Varying a minibinder against a RuvB-like helicase

A proline lodged within a helix marks this site on a RuvB-like helicase from jawed vertebrates, with leucines and isoleucines nearby and charged residues around them. The binder was a helical miniprotein of 93 residues. All structures and binding outcomes here were computed predictions, and none was measured.

Target sequence: MPMLEREIIKIRAQTEGISISEEALNHLGEIGTKTTLRYSVQLLTPANLLAKINGKDSIEKEHVEEISELFYDAKSSAKILADQQDKYMK

Starting binder sequence: SDEERAKKIIDIAVEIVRKAGDKDLKRILLIAAIFWAMAKDSDSSSERKELIRIFFALMKKFAKALADVMKEDSSDDSEEIRKLWKELLKLLQ

Predicted complex (target, then binder):
Amino acid sequence: MPMLEREIIKIRAQTEGISISEEALNHLGEIGTKTTLRYSVQLLTPANLLAKINGKDSIEKEHVEEISELFYDAKSSAKILADQQDKYMK
Amino acid sequence: SDEERAKKIIDIAVEIVRKAGDKDLKRILLIAAIFWAMAKDSDSSSERKELIRIFFALMKKFAKALADVMKEDSSDDSEEIRKLWKELLKLLQ
Repeated sequence: MPMLEREIIKIRAQTEGISISEEALNHLGEIGTKTTLRYSVQLLTPANLLAKINGKDSIEKEHVEEISELFYDAKSSAKILADQQDKYMK
Repeated sequence: SDEERAKKIIDIAVEIVRKAGDKDLKRILLIAAIFWAMAKDSDSSSERKELIRIFFALMKKFAKALADVMKEDSSDDSEEIRKLWKELLKLLQ
């Protein structure tokens, strides 16, 4: 239920002192429903850092989207390297 | 502690990225932050240690990349970045 996960994510952000917009919080709730709650919670810290880098006071939806894409790219790169890894690099 | 060190490293790196505006530095920092977030959430002590190790390795790469950026910019504004860079190296020892 995106509504329940949204509220759990909101509590986690409050515990960490992270400000987050309604739109970003709803988006994280949707992400958590499609993936896992753990994954969505993990996005909070890097998204908050991105907001700070951009001079924003709170996490916006676009910050969540950028971090989610980066997270996926990082996982895909590690998987690709692991799949290409041979003992001797033929 | 590793958590206190990591928080200081991240705070310094955010200021560096804000001042320098370099896209590569930003990307390295955000990737490192992802690994730190995964480490904080890990249930396994061995997995957490490995994720923390990756975080610090990425921040060492950040520091090396910053050195290259500073070679291209010798203005007075870069002196503050150089001071932050020295603090970052101290924390990464």

At the start, the binder's first helix touched the target's Leu49, Lys52 and Ile53, while its second ran from the target's Glu66 across Leu70 and Pro46 to Gln42. Each variant changed only the binder and was compared with the working design, the best found up to that point.

The first variant changed lysine 26 to aspartate. The lysine had rested against the target's Ile53 and formed a salt bridge with its Glu66. Predicted binding was greatly reduced. The aspartate only grazed Ile53, the bridge was gone, and the binder's Lys40 lost its hydrogen bond to the target's Thr45. A short, acidic side chain probably suited neither the isoleucine nor the glutamate.

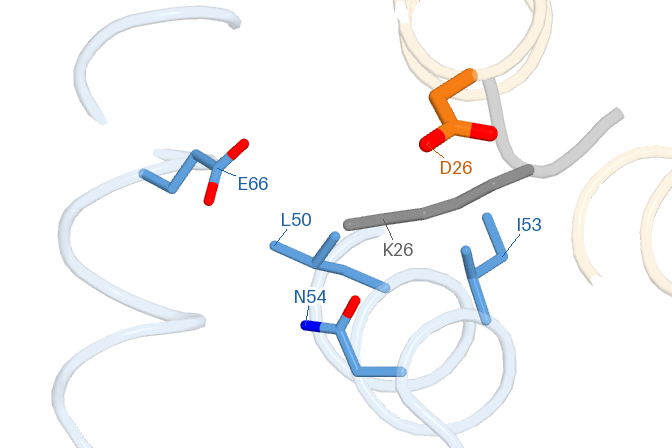
Lysine 26 to aspartate near the target's Leu50, Ile53 and Glu66, with the old side chain gray, the new one orange and target residues blue. These views use one predicted model apiece and draw its polar contacts as dashes; a bond that most other predictions lack is treated as absent in the text.

Next came leucine 30 to lysine, where the leucine had nestled among the target's Leu50, Ile67 and Leu70. This variant came out far behind in the prediction. No reliable bound arrangement emerged, plausibly because burying a charge among hydrophobic side chains is costly.

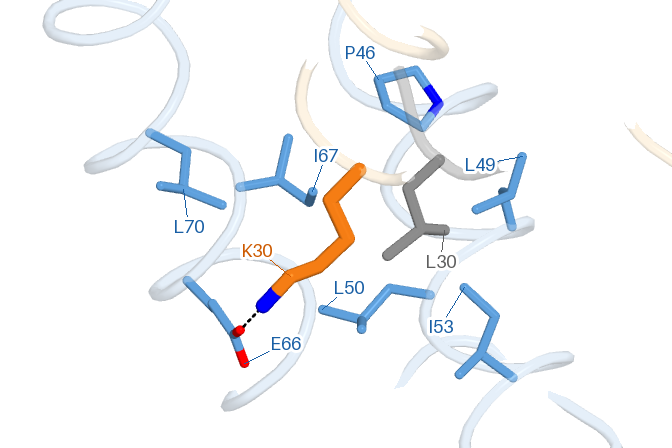
Leucine 30 to lysine among the target's Leu50, Ile67 and Leu70.

Alanine 37 to histidine replaced a methyl group that lay against the target's Gln42. The change was predicted to diminish binding sharply. The histidine kept that contact and hydrogen bonded to the target's Thr45, and the binder's Arg27 paired with the target's Asp73. However, the binder's Ala33, Lys40 and Asp41 lost their contacts with the target's Pro46, Thr45 and Gln42, respectively. The ring may have been too bulky for the helix to sit close.

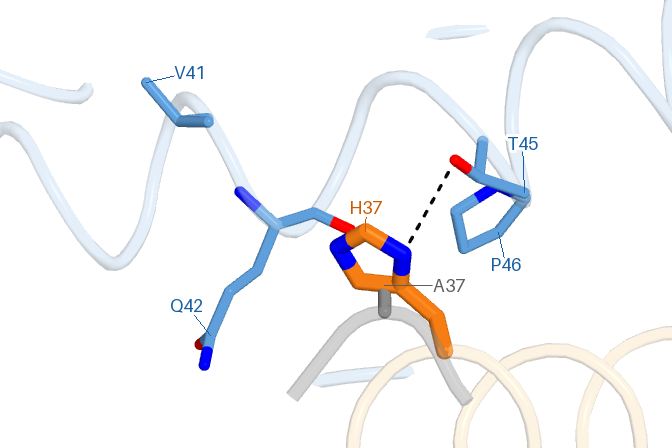
Alanine 37 to histidine beside the target's Gln42, Thr45 and Pro46.

Valine 14 to serine was paired with leucine 30 to alanine. The valine had only brushed the target's Leu49, Lys52 and Ile53, while the leucine sat against Leu50, Ile67 and Leu70. The pair fell far behind in the prediction. The complex could not be modelled with confidence. Lost hydrophobic bulk was a likely cause, though the two changes could not be separated.

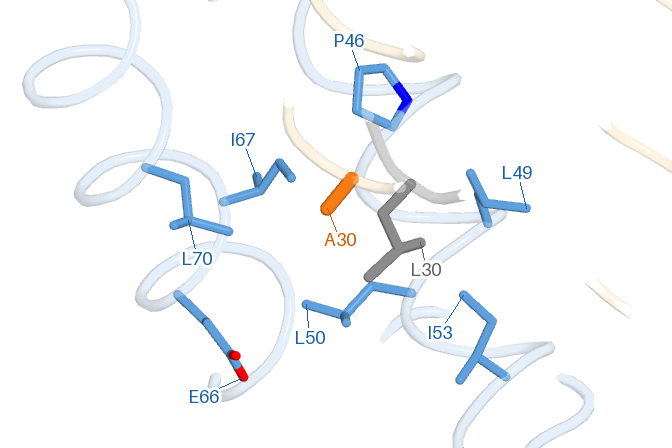
Leucine 30 to alanine facing the target's Leu50, Ile67 and Leu70.

Aspartate 41 to glutamate lengthened an acidic side chain that had touched the target's Gln42. Predicted binding was improved, and this became the working design. The glutamate kept that contact, formed a salt bridge with the target's Arg12 and made a backbone hydrogen bond to the target's Arg38. The binder's Arg53 also paired with the target's Asp86. The extra methylene probably brought Arg12 within reach, outweighing a close approach to the target's similarly charged Glu16.

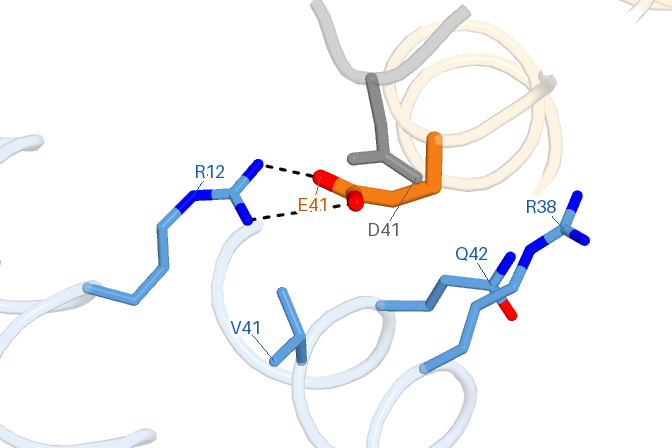
Aspartate 41 to glutamate near the target's Arg12, Arg38 and Gln42.

Isoleucine 31 to lysine came with alanine 37 to serine. The isoleucine had lain on the target's Leu70 and Ala74, and the alanine on its Gln42. The variant came out ahead in the prediction, and both changes were carried forward. The lysine still touched Leu70, and the serine added a hydrogen bond to the backbone of Gln42, although the binder's Arg53 lost its salt bridge. Serine may have offered a polar group small enough for this spot, but neither change was tested alone.

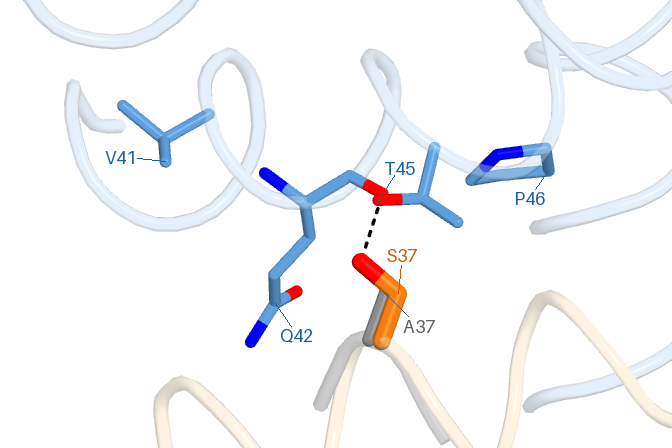
Alanine 37 to serine beside the target's Gln42, Thr45 and Pro46.

Another variant combined phenylalanine 35 to histidine, alanine 57 to isoleucine and leucine 89 to isoleucine. Only the phenylalanine had made steady contact, with the target's Ala74 and Ala78. Predicted binding was essentially unchanged, so the working design stayed. The histidine skimmed those alanines, and neither isoleucine engaged the target. Close packing there seemed dispensable, unless the changes offset one another.

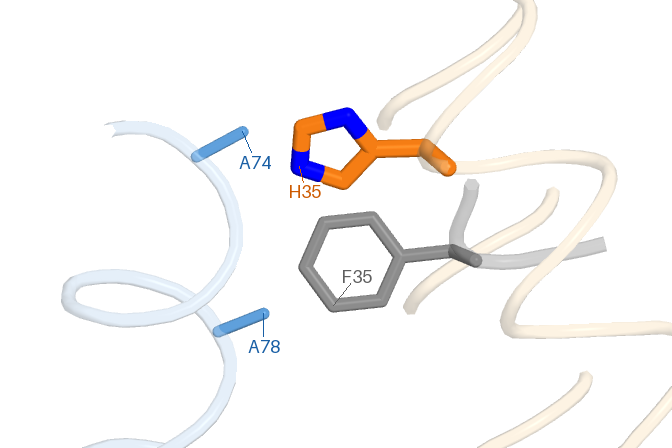
Phenylalanine 35 to histidine opposite the target's Ala74 and Ala78.

Valine 17 to phenylalanine enlarged a residue resting on the target's Ile53. This was predicted to diminish binding. The ring still met Ile53, and the binder's Val14, Leu29 and Leu30 settled against the target's Leu49, but the binder's Arg18 and Arg27 no longer packed on the target's Ile53 and Leu70, respectively. The extra bulk may have shifted the helices into a poorer fit.

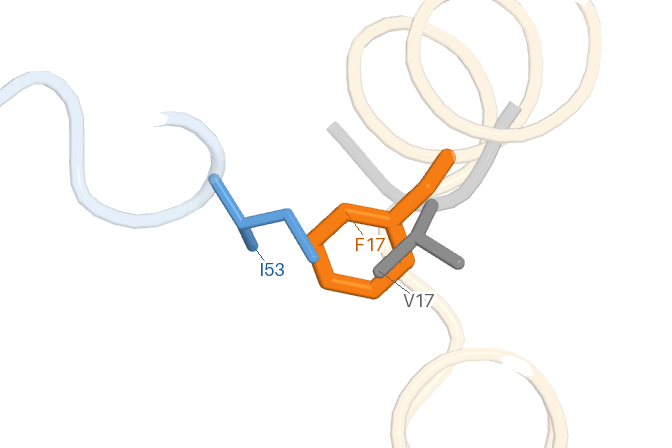
Valine 17 to phenylalanine against the target's Ile53.

Alanine 33 to arginine, glutamate 47 to valine and alanine 57 to phenylalanine were made together. Ala33 had touched the target's Pro46, Glu47 had formed a salt bridge with the target's Arg38, and Ala57 had no steady partner. Predicted binding was heavily reduced. No dependable placement of the binder was found. Crowding at the proline or loss of the bridge could have contributed, but no single change could be blamed.

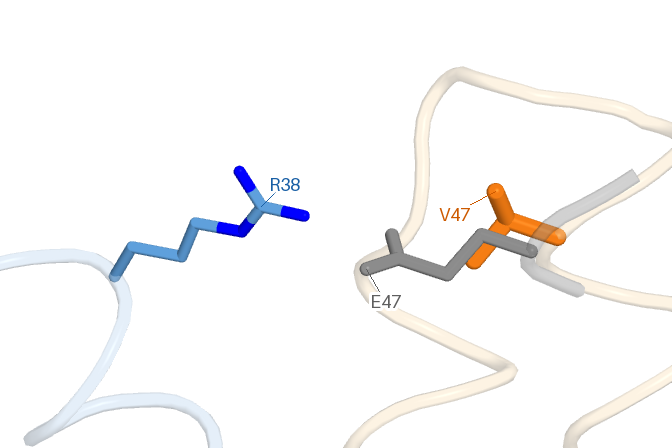
Glutamate 47 to valine near the target's Arg38, with the variant overlaid on the earlier design's pose.

Aspartate 11 to valine altered a position with no lasting target contact. The variant came out about level in the prediction and was not kept. The valine found no partner either, which likely explained the indifference to losing a charge.

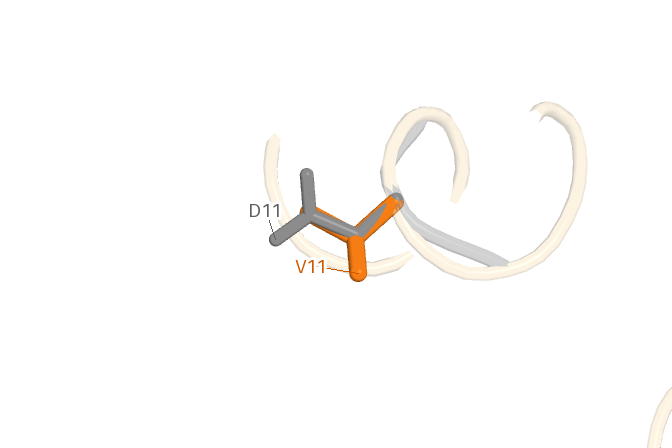
Aspartate 11 to valine, with no target residue close enough to be drawn.

Isoleucine 10 to asparagine put a polar group where the isoleucine had met the target's Leu49. Predicted binding hardly moved, and the isoleucine stayed. The asparagine still touched Leu49, while the binder's Val14 packed more closely on the target's Leu49, Lys52 and Ile53, perhaps compensating.

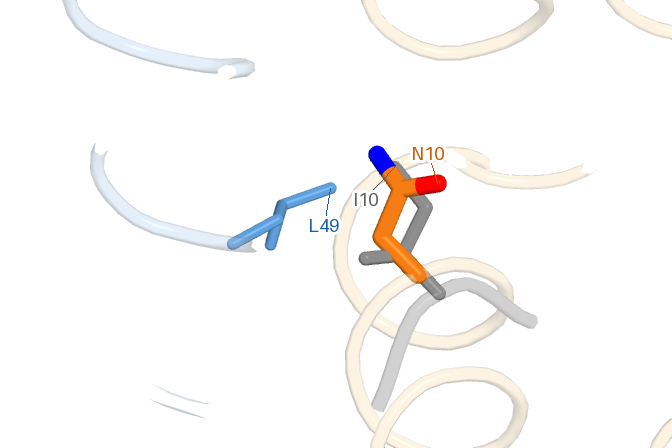
Isoleucine 10 to asparagine beside the target's Leu49.

Leucine 29 to phenylalanine was combined with serine 46 to glycine and alanine 57 to isoleucine. The leucine had just grazed the target's Ile53, and the other two had no steady contacts. The combination was predicted to boost binding and became the working design. The phenylalanine lay across the target's Leu49 and Ile53, the isoleucine brushed its Leu81 and Gln85, and the glycine remained out of contact. The binder's Lys26, Lys31 and Ile34 gained packing on the target's Leu50, Ala74 and Ile67, respectively. Better coverage by the ring was a plausible reason, although its effect was not isolated.

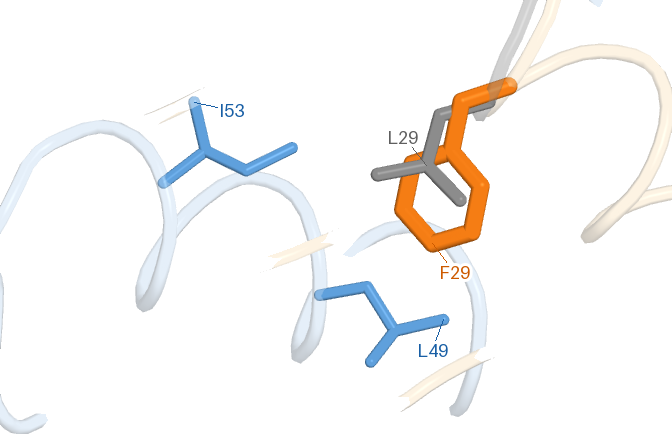
Leucine 29 to phenylalanine over the target's Leu49 and Ile53.

Isoleucine 10 to valine trimmed the side chain lying on the target's Leu49. Predicted binding was about the same, leaving the working design in place. The valine kept the contact, and together with the asparagine result this suggested a tolerant position.

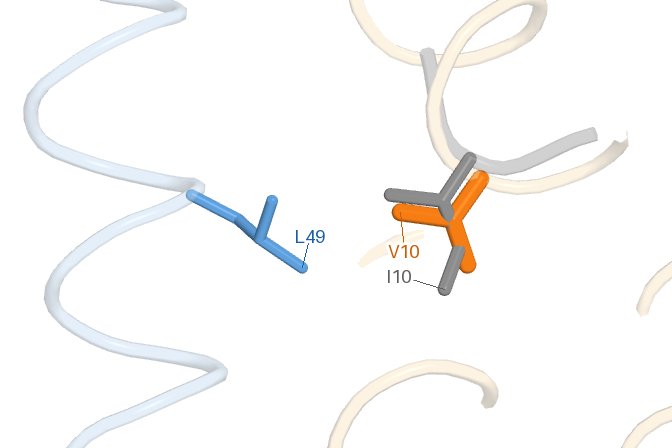
Isoleucine 10 to valine next to the target's Leu49.

Lysine 26 to histidine accompanied isoleucine 57 to alanine. The lysine had packed along the target's Leu50 and Ile53 and paired with Glu66, while the isoleucine lightly touched Leu81 and Gln85. This variant came out behind in the prediction. The histidine kept only a hydrogen bond to Glu66, the alanine lost contact, and the binder's Arg53, which had regained its bridge to the target's Asp86, lost it again. Giving up lysine's length and charge probably hurt, as with aspartate, though the alanine may have contributed.

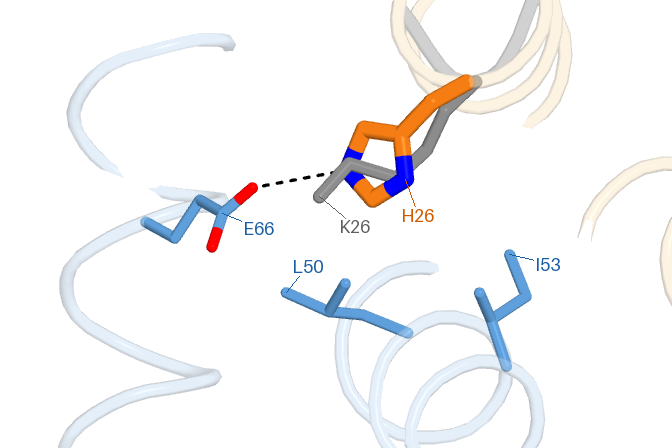
Lysine 26 to histidine near the target's Leu50, Ile53 and Glu66.

Leucine 30 to arginine returned to the residue seated among the target's Leu50, Ile67 and Leu70. The change was predicted to diminish binding severely. As with lysine, no trustworthy complex emerged, again suggesting that this hydrophobic patch could not accommodate a long, charged side chain.

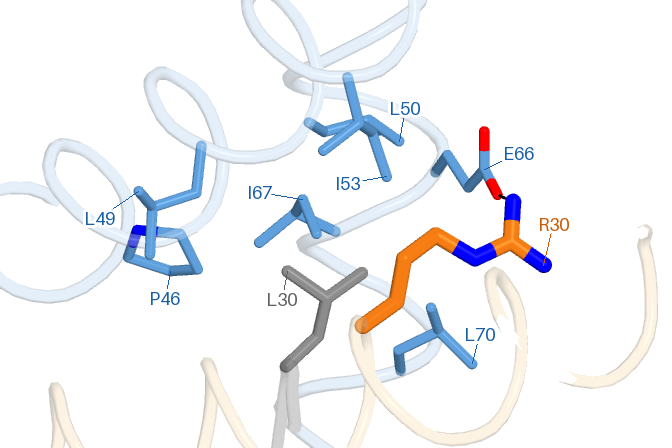
Leucine 30 to arginine among the target's Leu50, Ile67 and Leu70.

Valine 17 to alanine and leucine 30 to valine shortened two residues, the first touching the target's Ile53 and the second its Leu50, Ile67 and Leu70. Predicted binding was reduced. The alanine still met Ile53, but the new valine reached only Leu70. The binder's Arg18 lost its hydrogen bond to the backbone of the target's Lys52, and the binder's Lys31 and Met38 slipped off the target's Leu70 and Gln42. Underfilling at position 30 seemed likely, though either change could have mattered.

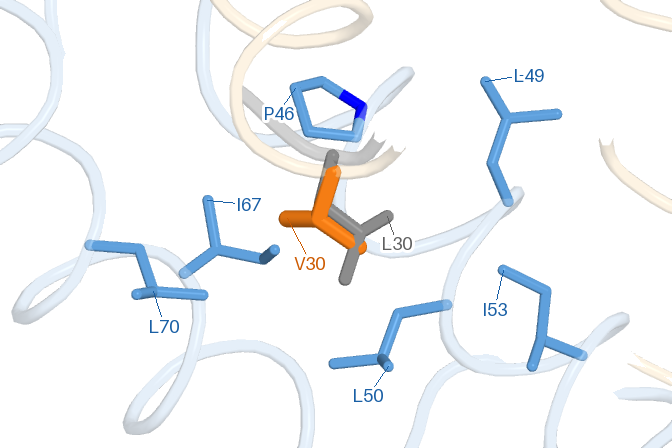
Leucine 30 to valine facing the target's Leu50, Ile67 and Leu70.

Phenylalanine 29 to isoleucine, alanine 33 to serine and serine 37 to lysine formed another variant. The phenylalanine had covered the target's Leu49 and Ile53, the alanine had skimmed Pro46 and Leu49, and the serine had touched Pro46 and hydrogen bonded to the backbone of Gln42. The set came out far behind in the prediction. The isoleucine only grazed Ile53, and Ser33 behaved much like the alanine. The lysine lay on the target's Gln42 and Thr45, without the backbone bond and near the positive charge of its Arg12. The binder's Lys40 again lost its bond to Thr45. Crowding, repulsion and thinner packing may all have contributed.

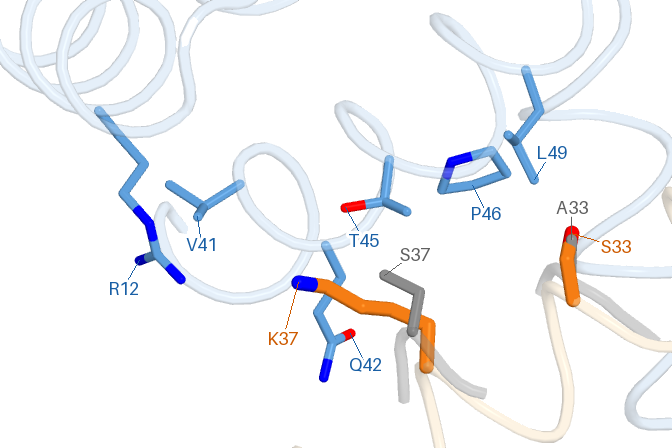
Serine 37 to lysine and alanine 33 to serine near the target's Arg12, Gln42, Thr45, Pro46 and Leu49.

The best design overall carried Phe29, Lys31, Ser37, Glu41, Gly46 and Ile57. It came out far ahead of the starting binder in the prediction, with a confidently modelled interface in which its Arg27 and Lys31 both paired with the target's Asp73, and its Lys40 with the target's Glu16.

Final binder sequence: SDEERAKKIIDIAVEIVRKAGDKDLKRIFLKAAIFWSMAKESDSSGERKELIRIFFILMKKFAKALADVMKEDSSDDSEEIRKLWKELLKLLQ

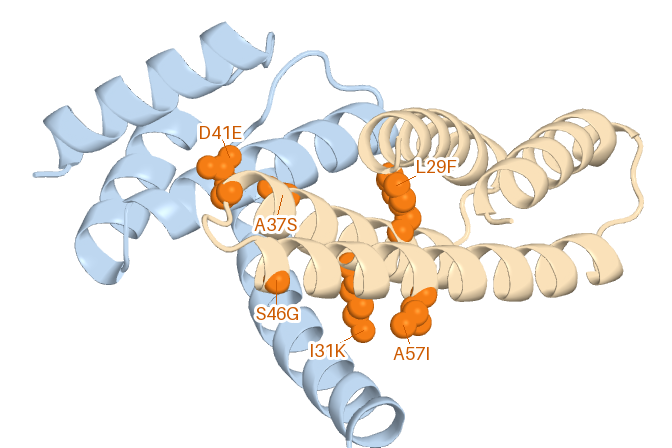
The final complex, with the target pale blue, the binder pale orange and side chains that differ from the start as orange spheres.

The predictions favored an interface carried by the binder's second helix. At its center they preferred leucine at position 30, against the target's Leu50, Ile67 and Leu70, beside the binder's Ile34, which was never varied. They favored lysine at 26 for the target's Glu66, glutamate at 41 for its Arg12, and a small residue at 37 near its Gln42 and Pro46. Phenylalanine at 29 and lysine at 31 belonged to favorable combinations, valine suited 17, and positions 10 and 11 were tolerant. The predictions argued against positive charge at 30, acid at 26, and bulk at 17 or 37, and, less directly, against shrinking the side chain at 30.